The target was a DUF951 domain-containing protein from Chloroflexota: MPIEVYVEDIVRLRKVHPCGSYEWRVVRIGADIGLKCLGCGRRILLPRSTFERRLKAFTARSIQARRAHDKQPENQQVPNSSGTEL

The starting design was a minibinder of 70 residues: GLSEKEEERERKILKSHLPALTEAIKSEKKASKKDIKKLNELIYEFNNYDSVEINDKILNQAYVLYYSID

This is the structural model for those sequences.
């Protein structure tokens, strides 16, 4: 199951970071996914397969992720201010 | 690049992360004997180096181990 991940996405992993935080910012993509803990700032690199297996949810999507979603045929509608949701 | 004082500070930061991660790995119910052996090798290597760059890579391998255990 391919998952499109973009730099600046905010994610939760299935396992808590030992510092107590659940959220990570994606800071690098490629064969490895670079993550920065939002609780303590620790940066790690996970193999993409490990990241995908542990990914629980996106809590915020980057501008790039939202633009990719908007280019889907069923989502090509008049742009609007749909609110402040991340 | 880091100064000697900055490098010592970074070493202390790296050392502060290892105990909690170690306990988290040992507490994983599905951690195999092979996983624990790998953890012990990483701890040994971590304690044998003073380089911030090398120890950061070793700590990262421990994170990969942690997130790889089901």
């Amino acid at each position: 199951m391919p998952i499109e991940v973009y730099v600046e996405d905010i994610v939760r992993l299935r396992k808590v970071h030992p510092c107590g935080s659940y959220e990570w910012r994606v800071v690098r993509i490629g064969a490895d996914i670079g993550l920065k803990c939002l609780g303590c700032g620790r940066r790690i690199l996970l193999p993409r397969s490990t990241f995908e297996r542990r990914l629980k949810a996106f809590t915020a999507r980057s501008i790039q992720a939202r633009r990719a979603h908007d280019k889907q045929p069923e989502n090509q509608q008049v742009p609007n201010s749909s609110g402040t949701e991340l | 690049g880091l100064s000697e004082k900055e490098e010592e500070r970074e070493r202390k930061i790296l050392k502060s992360h290892l105990p909690a991660l170690t306990e988290a790995i040992k507490s994983e119910k599905k951690a195999s004997k092979k996983d624990i052996k790998k953890l012990n090798e990483l701890i040994y290597e971590f304690n044998n180096y003073d380089s911030v760059e090398i120890n950061d890579k070793i700590l990262n391998q421990a994170y990969v181990l942690y997130y790889s255990i089901d």

The site combined target strand residues, including Leu13, Trp24, Arg42 and Ile44 through Pro47, with a loop from Lys15 to Pro18 and a helix bearing Arg54. It thus offered hydrophobic surface alongside several positive charges, and the binder met it mainly with its third helix. All structures and effects on binding described here were computed, and none was measured. Each candidate was made from, and compared with, the best design so far, called the reference.

The first candidate changed leucine 14 to aspartate in the binder's first helix, where the leucine only grazed target Arg42. Predicted affinity decreased. Asp14 formed a salt bridge with Arg42, but the pairing may not have repaid the cost of drawing water away from two charged groups.

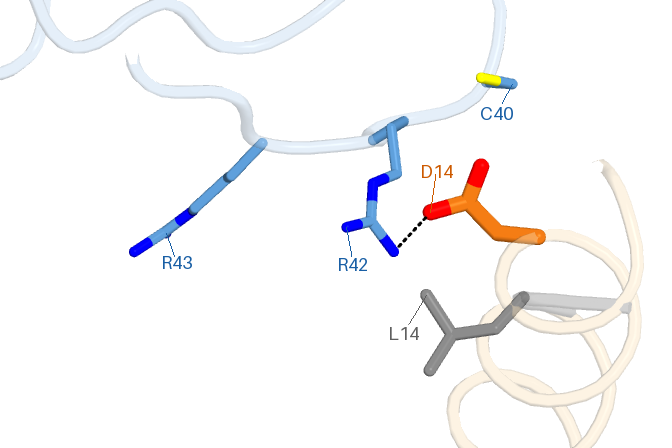
Leucine 14 to aspartate is shown near target Cys40, Arg42 and Arg43, with the old binder laid onto the new pose, the old side chain gray, the new one orange and target residues blue. In every panel, a dashed line is a polar contact in that particular model; only those that persist from model to model count as bonds in the text.

Glutamate 7 to lysine reversed a charge at a first-helix position with no lasting target contact. The calculation was essentially indifferent, and the reference stood. Lys7 did not engage the target either, which probably explains the tolerance.

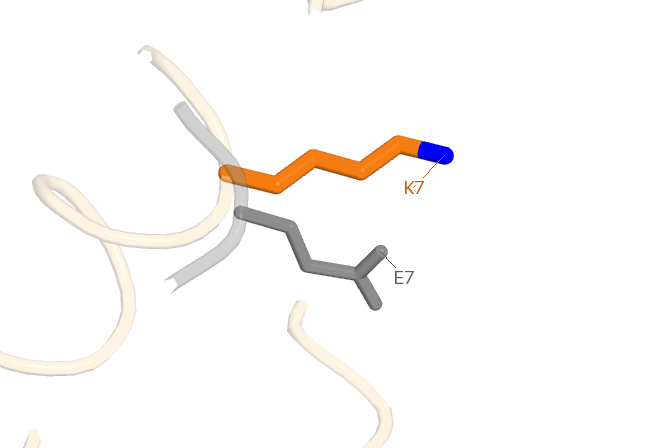
Glutamate 7 to lysine is shown, with no target residue near enough to draw.

The next candidate combined asparagine 60 to methionine with isoleucine 69 to aspartate. Asn60, in the third helix, lay against target Leu45 and hydrogen-bonded to its backbone, while the backbone of Ile69, in the terminal loop, bonded to target Lys15 and Arg54. The result was a large predicted loss. The binder could no longer be placed reliably, leaving its new contacts unknown. Losing the asparagine amide is a plausible cause, but the two substitutions could not be separated.

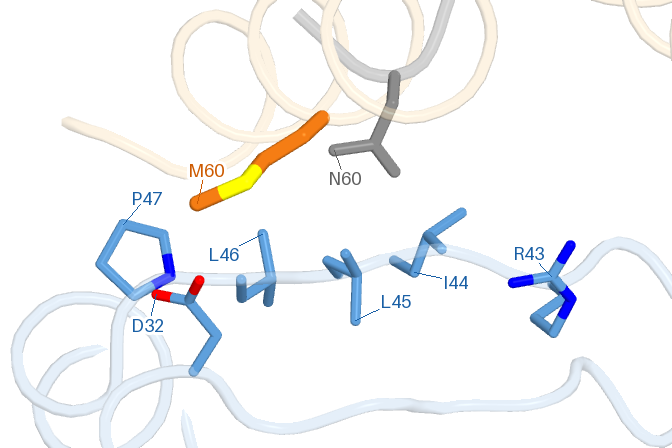
Asparagine 60 to methionine is shown with target residues including Ile44, Leu45 and Pro47.

Two third-helix neighbors were then changed together, tyrosine 66 to phenylalanine and tyrosine 67 to histidine. Tyr66 touched target Lys15 and Pro18 and hydrogen-bonded to the Val16 backbone. Tyr67 nestled among target Leu13, Lys15, Trp24, Ile44, Leu46 and Arg54. This candidate was a poorer predicted binder. Both positions kept the hydrogen bonds made by their own backbones, but Phe66 lost Val16 and Pro18, and His67 packed against only Leu13 and Leu46. The missing hydroxyl, the smaller ring or both could have been responsible.

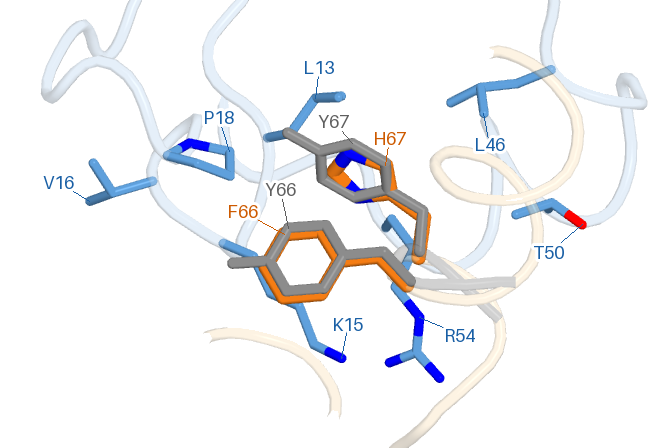
Tyrosine 66 to phenylalanine and tyrosine 67 to histidine appear with target residues including Leu13, Lys15, Val16 and Leu46.

Isoleucine 69 to tyrosine altered the loop residue whose backbone bonded to target Lys15 and Arg54. The substitution was computed to be unfavorable. Tyr69 preserved those bonds, so the contacts did not explain the result.

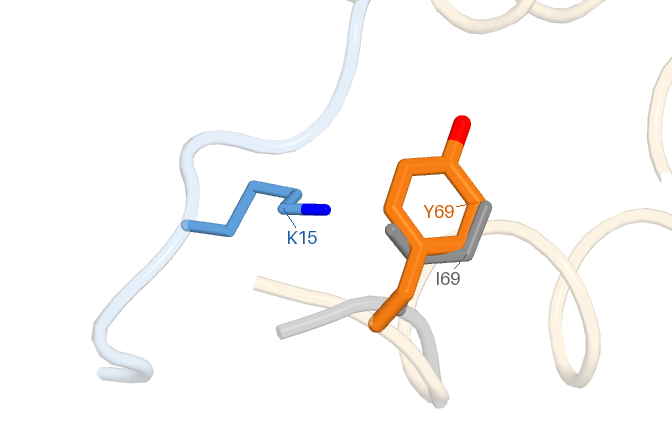
Isoleucine 69 to tyrosine is shown beside target Lys15.

In the binder's first helix, histidine 17 to arginine replaced a ring that rested against target Arg42. Predicted affinity was about the same, and the substitution was not kept. Arg17 still touched Arg42 and added a hydrogen bond to the backbone of target Cys40, a benefit perhaps canceled by repulsion between the arginines.

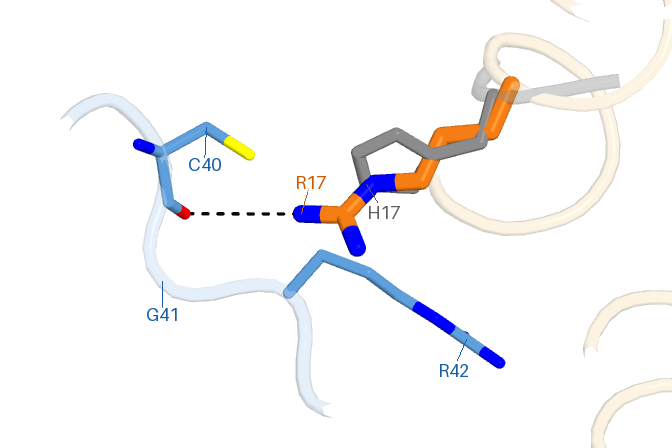
Binder histidine 17 to arginine is shown with target Cys40, Gly41 and Arg42.

Tyrosine 63 to phenylalanine removed a hydroxyl from the third helix. Tyr63 hydrogen-bonded to the target's His17 and packed against that residue, Arg42 and Ile44. The change was disfavored by the calculation. Phe63 retained the packing, and binder Asn60 gained contact with target Ile44, but the hydrogen bond was gone. This suggests that target His17 is best served by a polar partner.

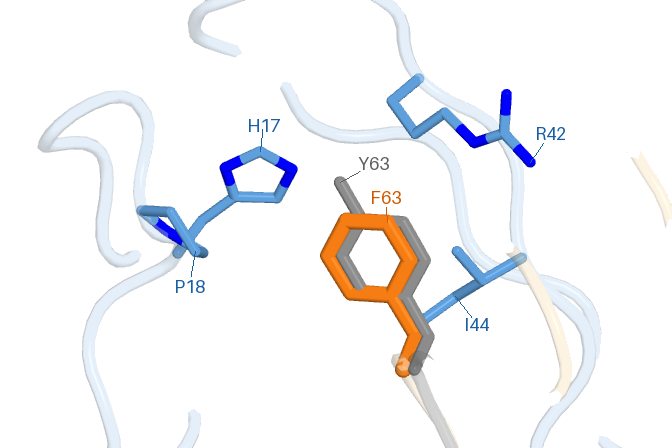
Tyrosine 63 to phenylalanine is shown among target His17, Pro18, Arg42 and Ile44.

Arginine 9 to glutamate was paired with histidine 17 to tyrosine, both in the first helix. Arg9 had no persistent target contact, whereas binder His17 leaned on target Arg42. Predicted affinity increased, and this candidate became the reference. Tyr17 also lay against Arg42, and Glu9 remained unengaged. A larger aromatic face may suit the arginine, and added negative charge may suit the basic site from a distance, but neither substitution was tested alone.

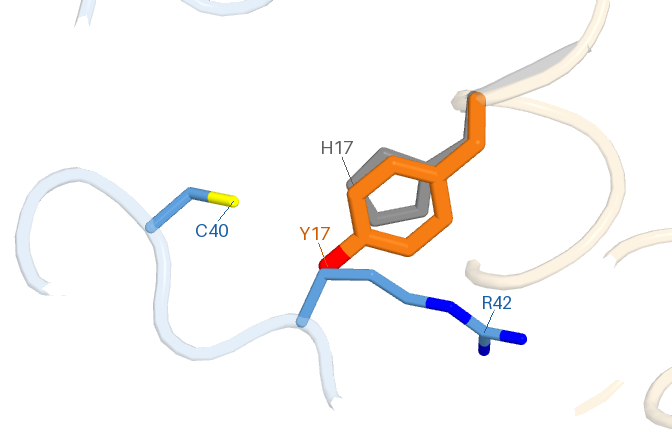
Binder histidine 17 to tyrosine is shown with target Cys40 and Arg42.

Valine 64 to alanine shortened a third-helix side chain that sat against target Pro47. A predicted loss followed. Ala64 only brushed target Leu46 and Pro47, while binder Asn60 gave up its hold on target Leu45 and bonded to Arg42 instead. The valine's bulk probably both filled space and helped keep Asn60 in position.

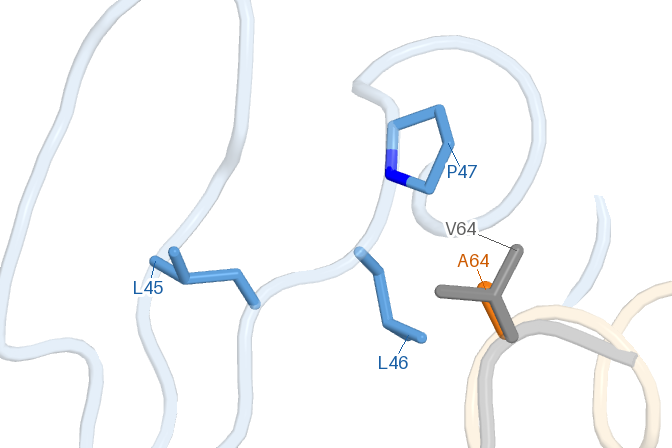
Valine 64 to alanine is shown beside target Leu45, Leu46 and Pro47.

Proline 19 to lysine changed a first-helix residue that made no stable contact with the target. It was favored by the calculation and was carried forward with Glu9 and Tyr17. Lys19 found no target partner, and binder Tyr66 lost its packing against target Pro18, so the contacts did not account for the gain. Because proline lacks the backbone amide hydrogen used in helical bonding, replacing it may have steadied the helix.

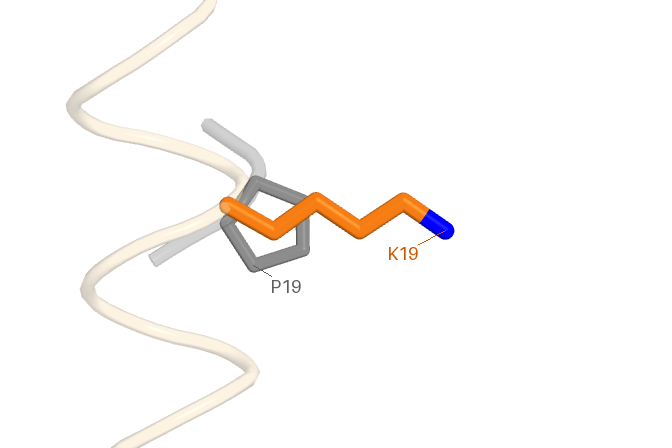
Proline 19 to lysine is shown, with the target too distant to be drawn.

Tyrosine 63 to glutamate put an acid in place of the ring that contacted target His17, Arg42 and Ile44. Predicted affinity hardly moved, and the reference kept its tyrosine. Glu63 preserved the hydrogen bond to His17 and the contact with Ile44, and formed a salt bridge with Arg42. Binder Tyr66 also regained target Pro18, and binder Tyr67 reached target His17. These additions apparently compensated for the ring. Unlike phenylalanine, glutamate looks little like tyrosine, yet it could supply the hydrogen bond.

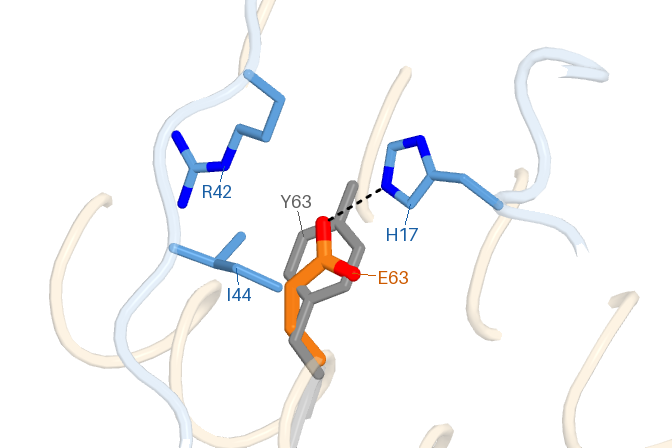
Tyrosine 63 to glutamate is shown with target His17, Arg42 and Ile44.

Another candidate joined tyrosine 17 to phenylalanine with tyrosine 63 to aspartate. In the reference, Tyr17 now touched target Cys40 as well as Arg42, and Tyr63 still met target His17, Arg42 and Ile44. The pair was computed to be unfavorable. Phe17 kept the same partners and Asp63 made the same kinds of contact as glutamate had, but among other adjustments, binder Asn60 moved its packing from target Leu45 to Ile44. The shorter acid may have pulled the helix out of place, although the hydroxyl lost at position 17 could also have mattered.

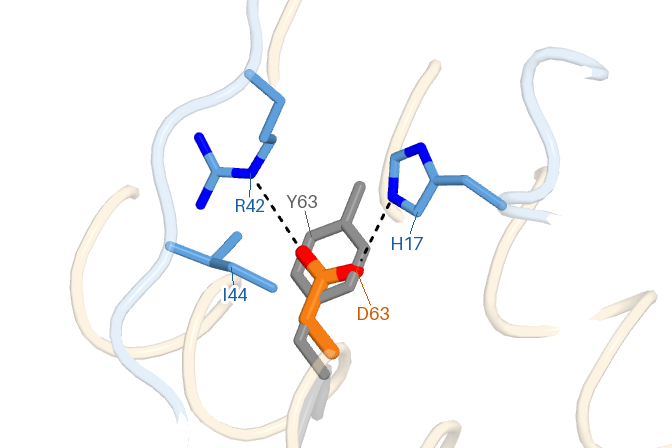
Tyrosine 63 to aspartate is shown with target His17, Arg42 and Ile44.

Glutamate 23 to lysine reversed another first-helix charge that had no regular partner on the target. The computed effect was about neutral, leaving the reference unchanged. Lys23 likewise formed no lasting contact, so the interface probably had little dependence on this side chain.

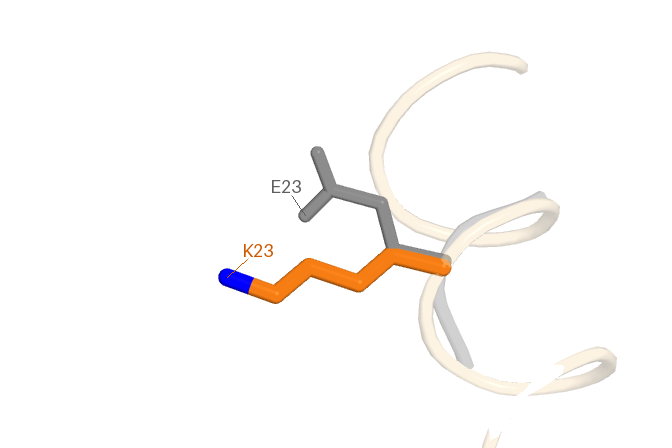
Glutamate 23 to lysine is shown, with no target residue within drawing range.

Tyrosine 17 to leucine and tyrosine 66 to asparagine were tried together. Tyr17 lay against target Cys40 and Arg42, while Tyr66 engaged target Lys15 and the Val16 backbone. Predicted affinity decreased sharply. Leu17 had no steady partner, Asn66 hydrogen-bonded only to Lys15, and the binder shifted on the target. New contacts arose with target Pro18 and Arg42, but the salt bridges from binder Glu28 to target Lys15 and from binder Asp56 to target Arg42 were broken. One or both rings may have been needed to fix the binder's orientation.

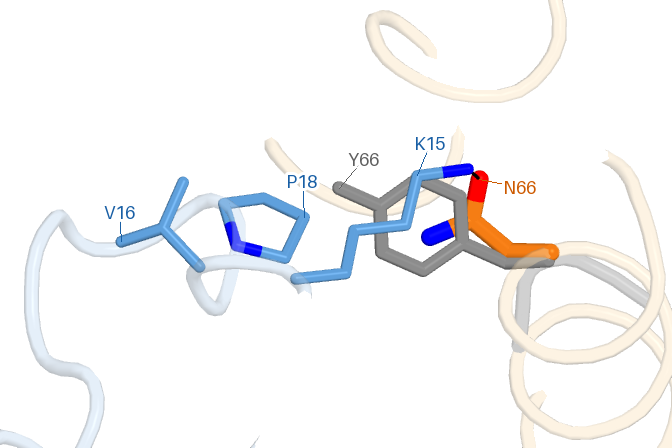
Tyrosine 66 to asparagine is shown near target Lys15, Val16 and Pro18.

Leucine 21 to asparagine came with glutamate 28 to proline. Leu21, in the first helix, rested on target Pro18, and Glu28, in a loop, paired with target Lys15. The combination made a poorer predicted binder. Asn21 scarcely reached Pro18 and the salt bridge disappeared, although binder Ala24 and Tyr66 picked up contact with Pro18. Reduced hydrophobic packing, the lost charge pair or proline's rigidity could each have contributed.

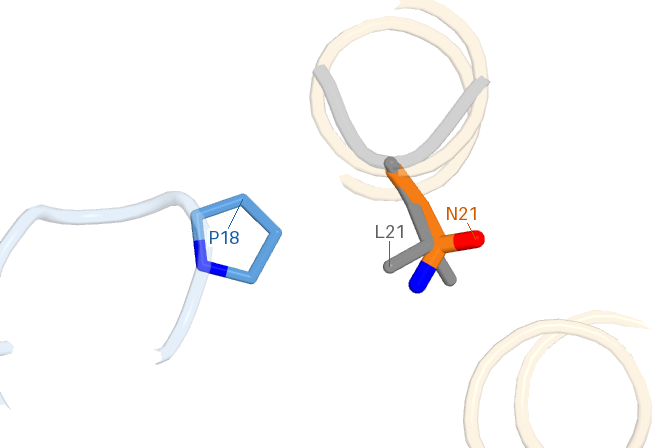
Leucine 21 to asparagine is shown beside target Pro18.

Glutamate 28 to serine changed that same partner of target Lys15 on its own. Predicted affinity stayed roughly level, and Glu28 was retained. Ser28 made no lasting target contact, while binder Tyr66 again touched target Pro18. The salt bridge therefore seemed dispensable, which points to Asn21 or Pro28 itself as the likelier problem in the preceding candidate.

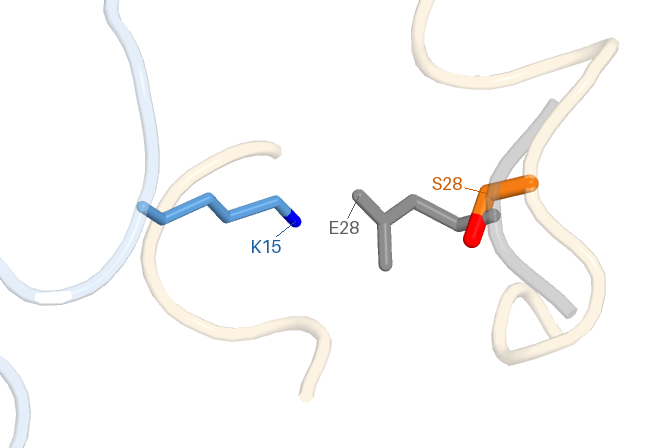
Glutamate 28 to serine is shown with target Lys15.

Leucine 59 to arginine was combined with tyrosine 67 to histidine in the third helix. Leu59 lay against target Arg42, and Tyr67 covered the patch around target Leu13, Trp24, Ile44 and Leu46. The candidate was strongly disfavored by the calculation, and no trustworthy arrangement of the complex emerged. Arg59 may have repelled Arg42 while histidine underfilled the patch, but their shares could not be assigned.

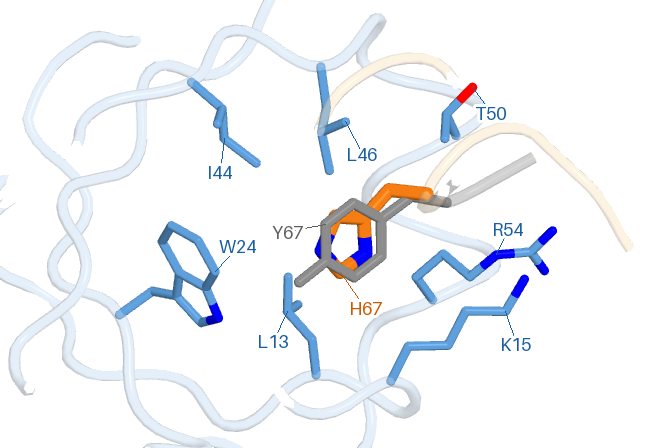
Tyrosine 67 to histidine is shown among target residues including Leu13, Trp24, Ile44 and Leu46.

The best design overall carried arginine 9 to glutamate, histidine 17 to tyrosine and proline 19 to lysine. It was a far better predicted binder than the starting design, and its interface was modeled with confidence.

Its sequence was: GLSEKEEEEERKILKSYLKALTEAIKSEKKASKKDIKKLNELIYEFNNYDSVEINDKILNQAYVLYYSID

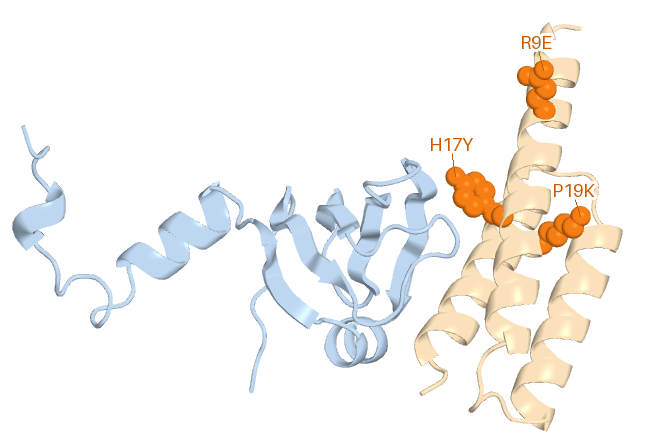
The whole final complex is shown with the target pale blue, the binder pale orange and the side chains that differ from the start as orange spheres.

For this target, the predictions favored an interface carried by the binder's third helix. Tyr67 supplied a large ring for the hydrophobic patch, Val64 gave nonpolar bulk against target Pro47, and Asn60 and Tyr66 offered hydrogen bonds to the target backbone at Leu45 and Val16. Position 63 did best with a long side chain able to bond to target His17, either tyrosine or glutamate. Around target Arg42, the favored design placed aromatic Tyr17, acidic Asp56 and nonpolar Leu59, while binder Leu21 covered target Pro18. The case for binder positions 17, 21, 59, 60, 66 and 67 rested largely on paired substitutions, and Asp56 was never varied.

The predictions also favored a first helix without proline at position 19, and they tolerated lysine at 7 or 23 and serine at 28. They argued against shrinking Val64, removing only the hydroxyl of Tyr63, and placing aspartate at 14 or tyrosine at 69. Less certainly, they disfavored histidine at 67 and a positive charge at 59, beside target Arg42.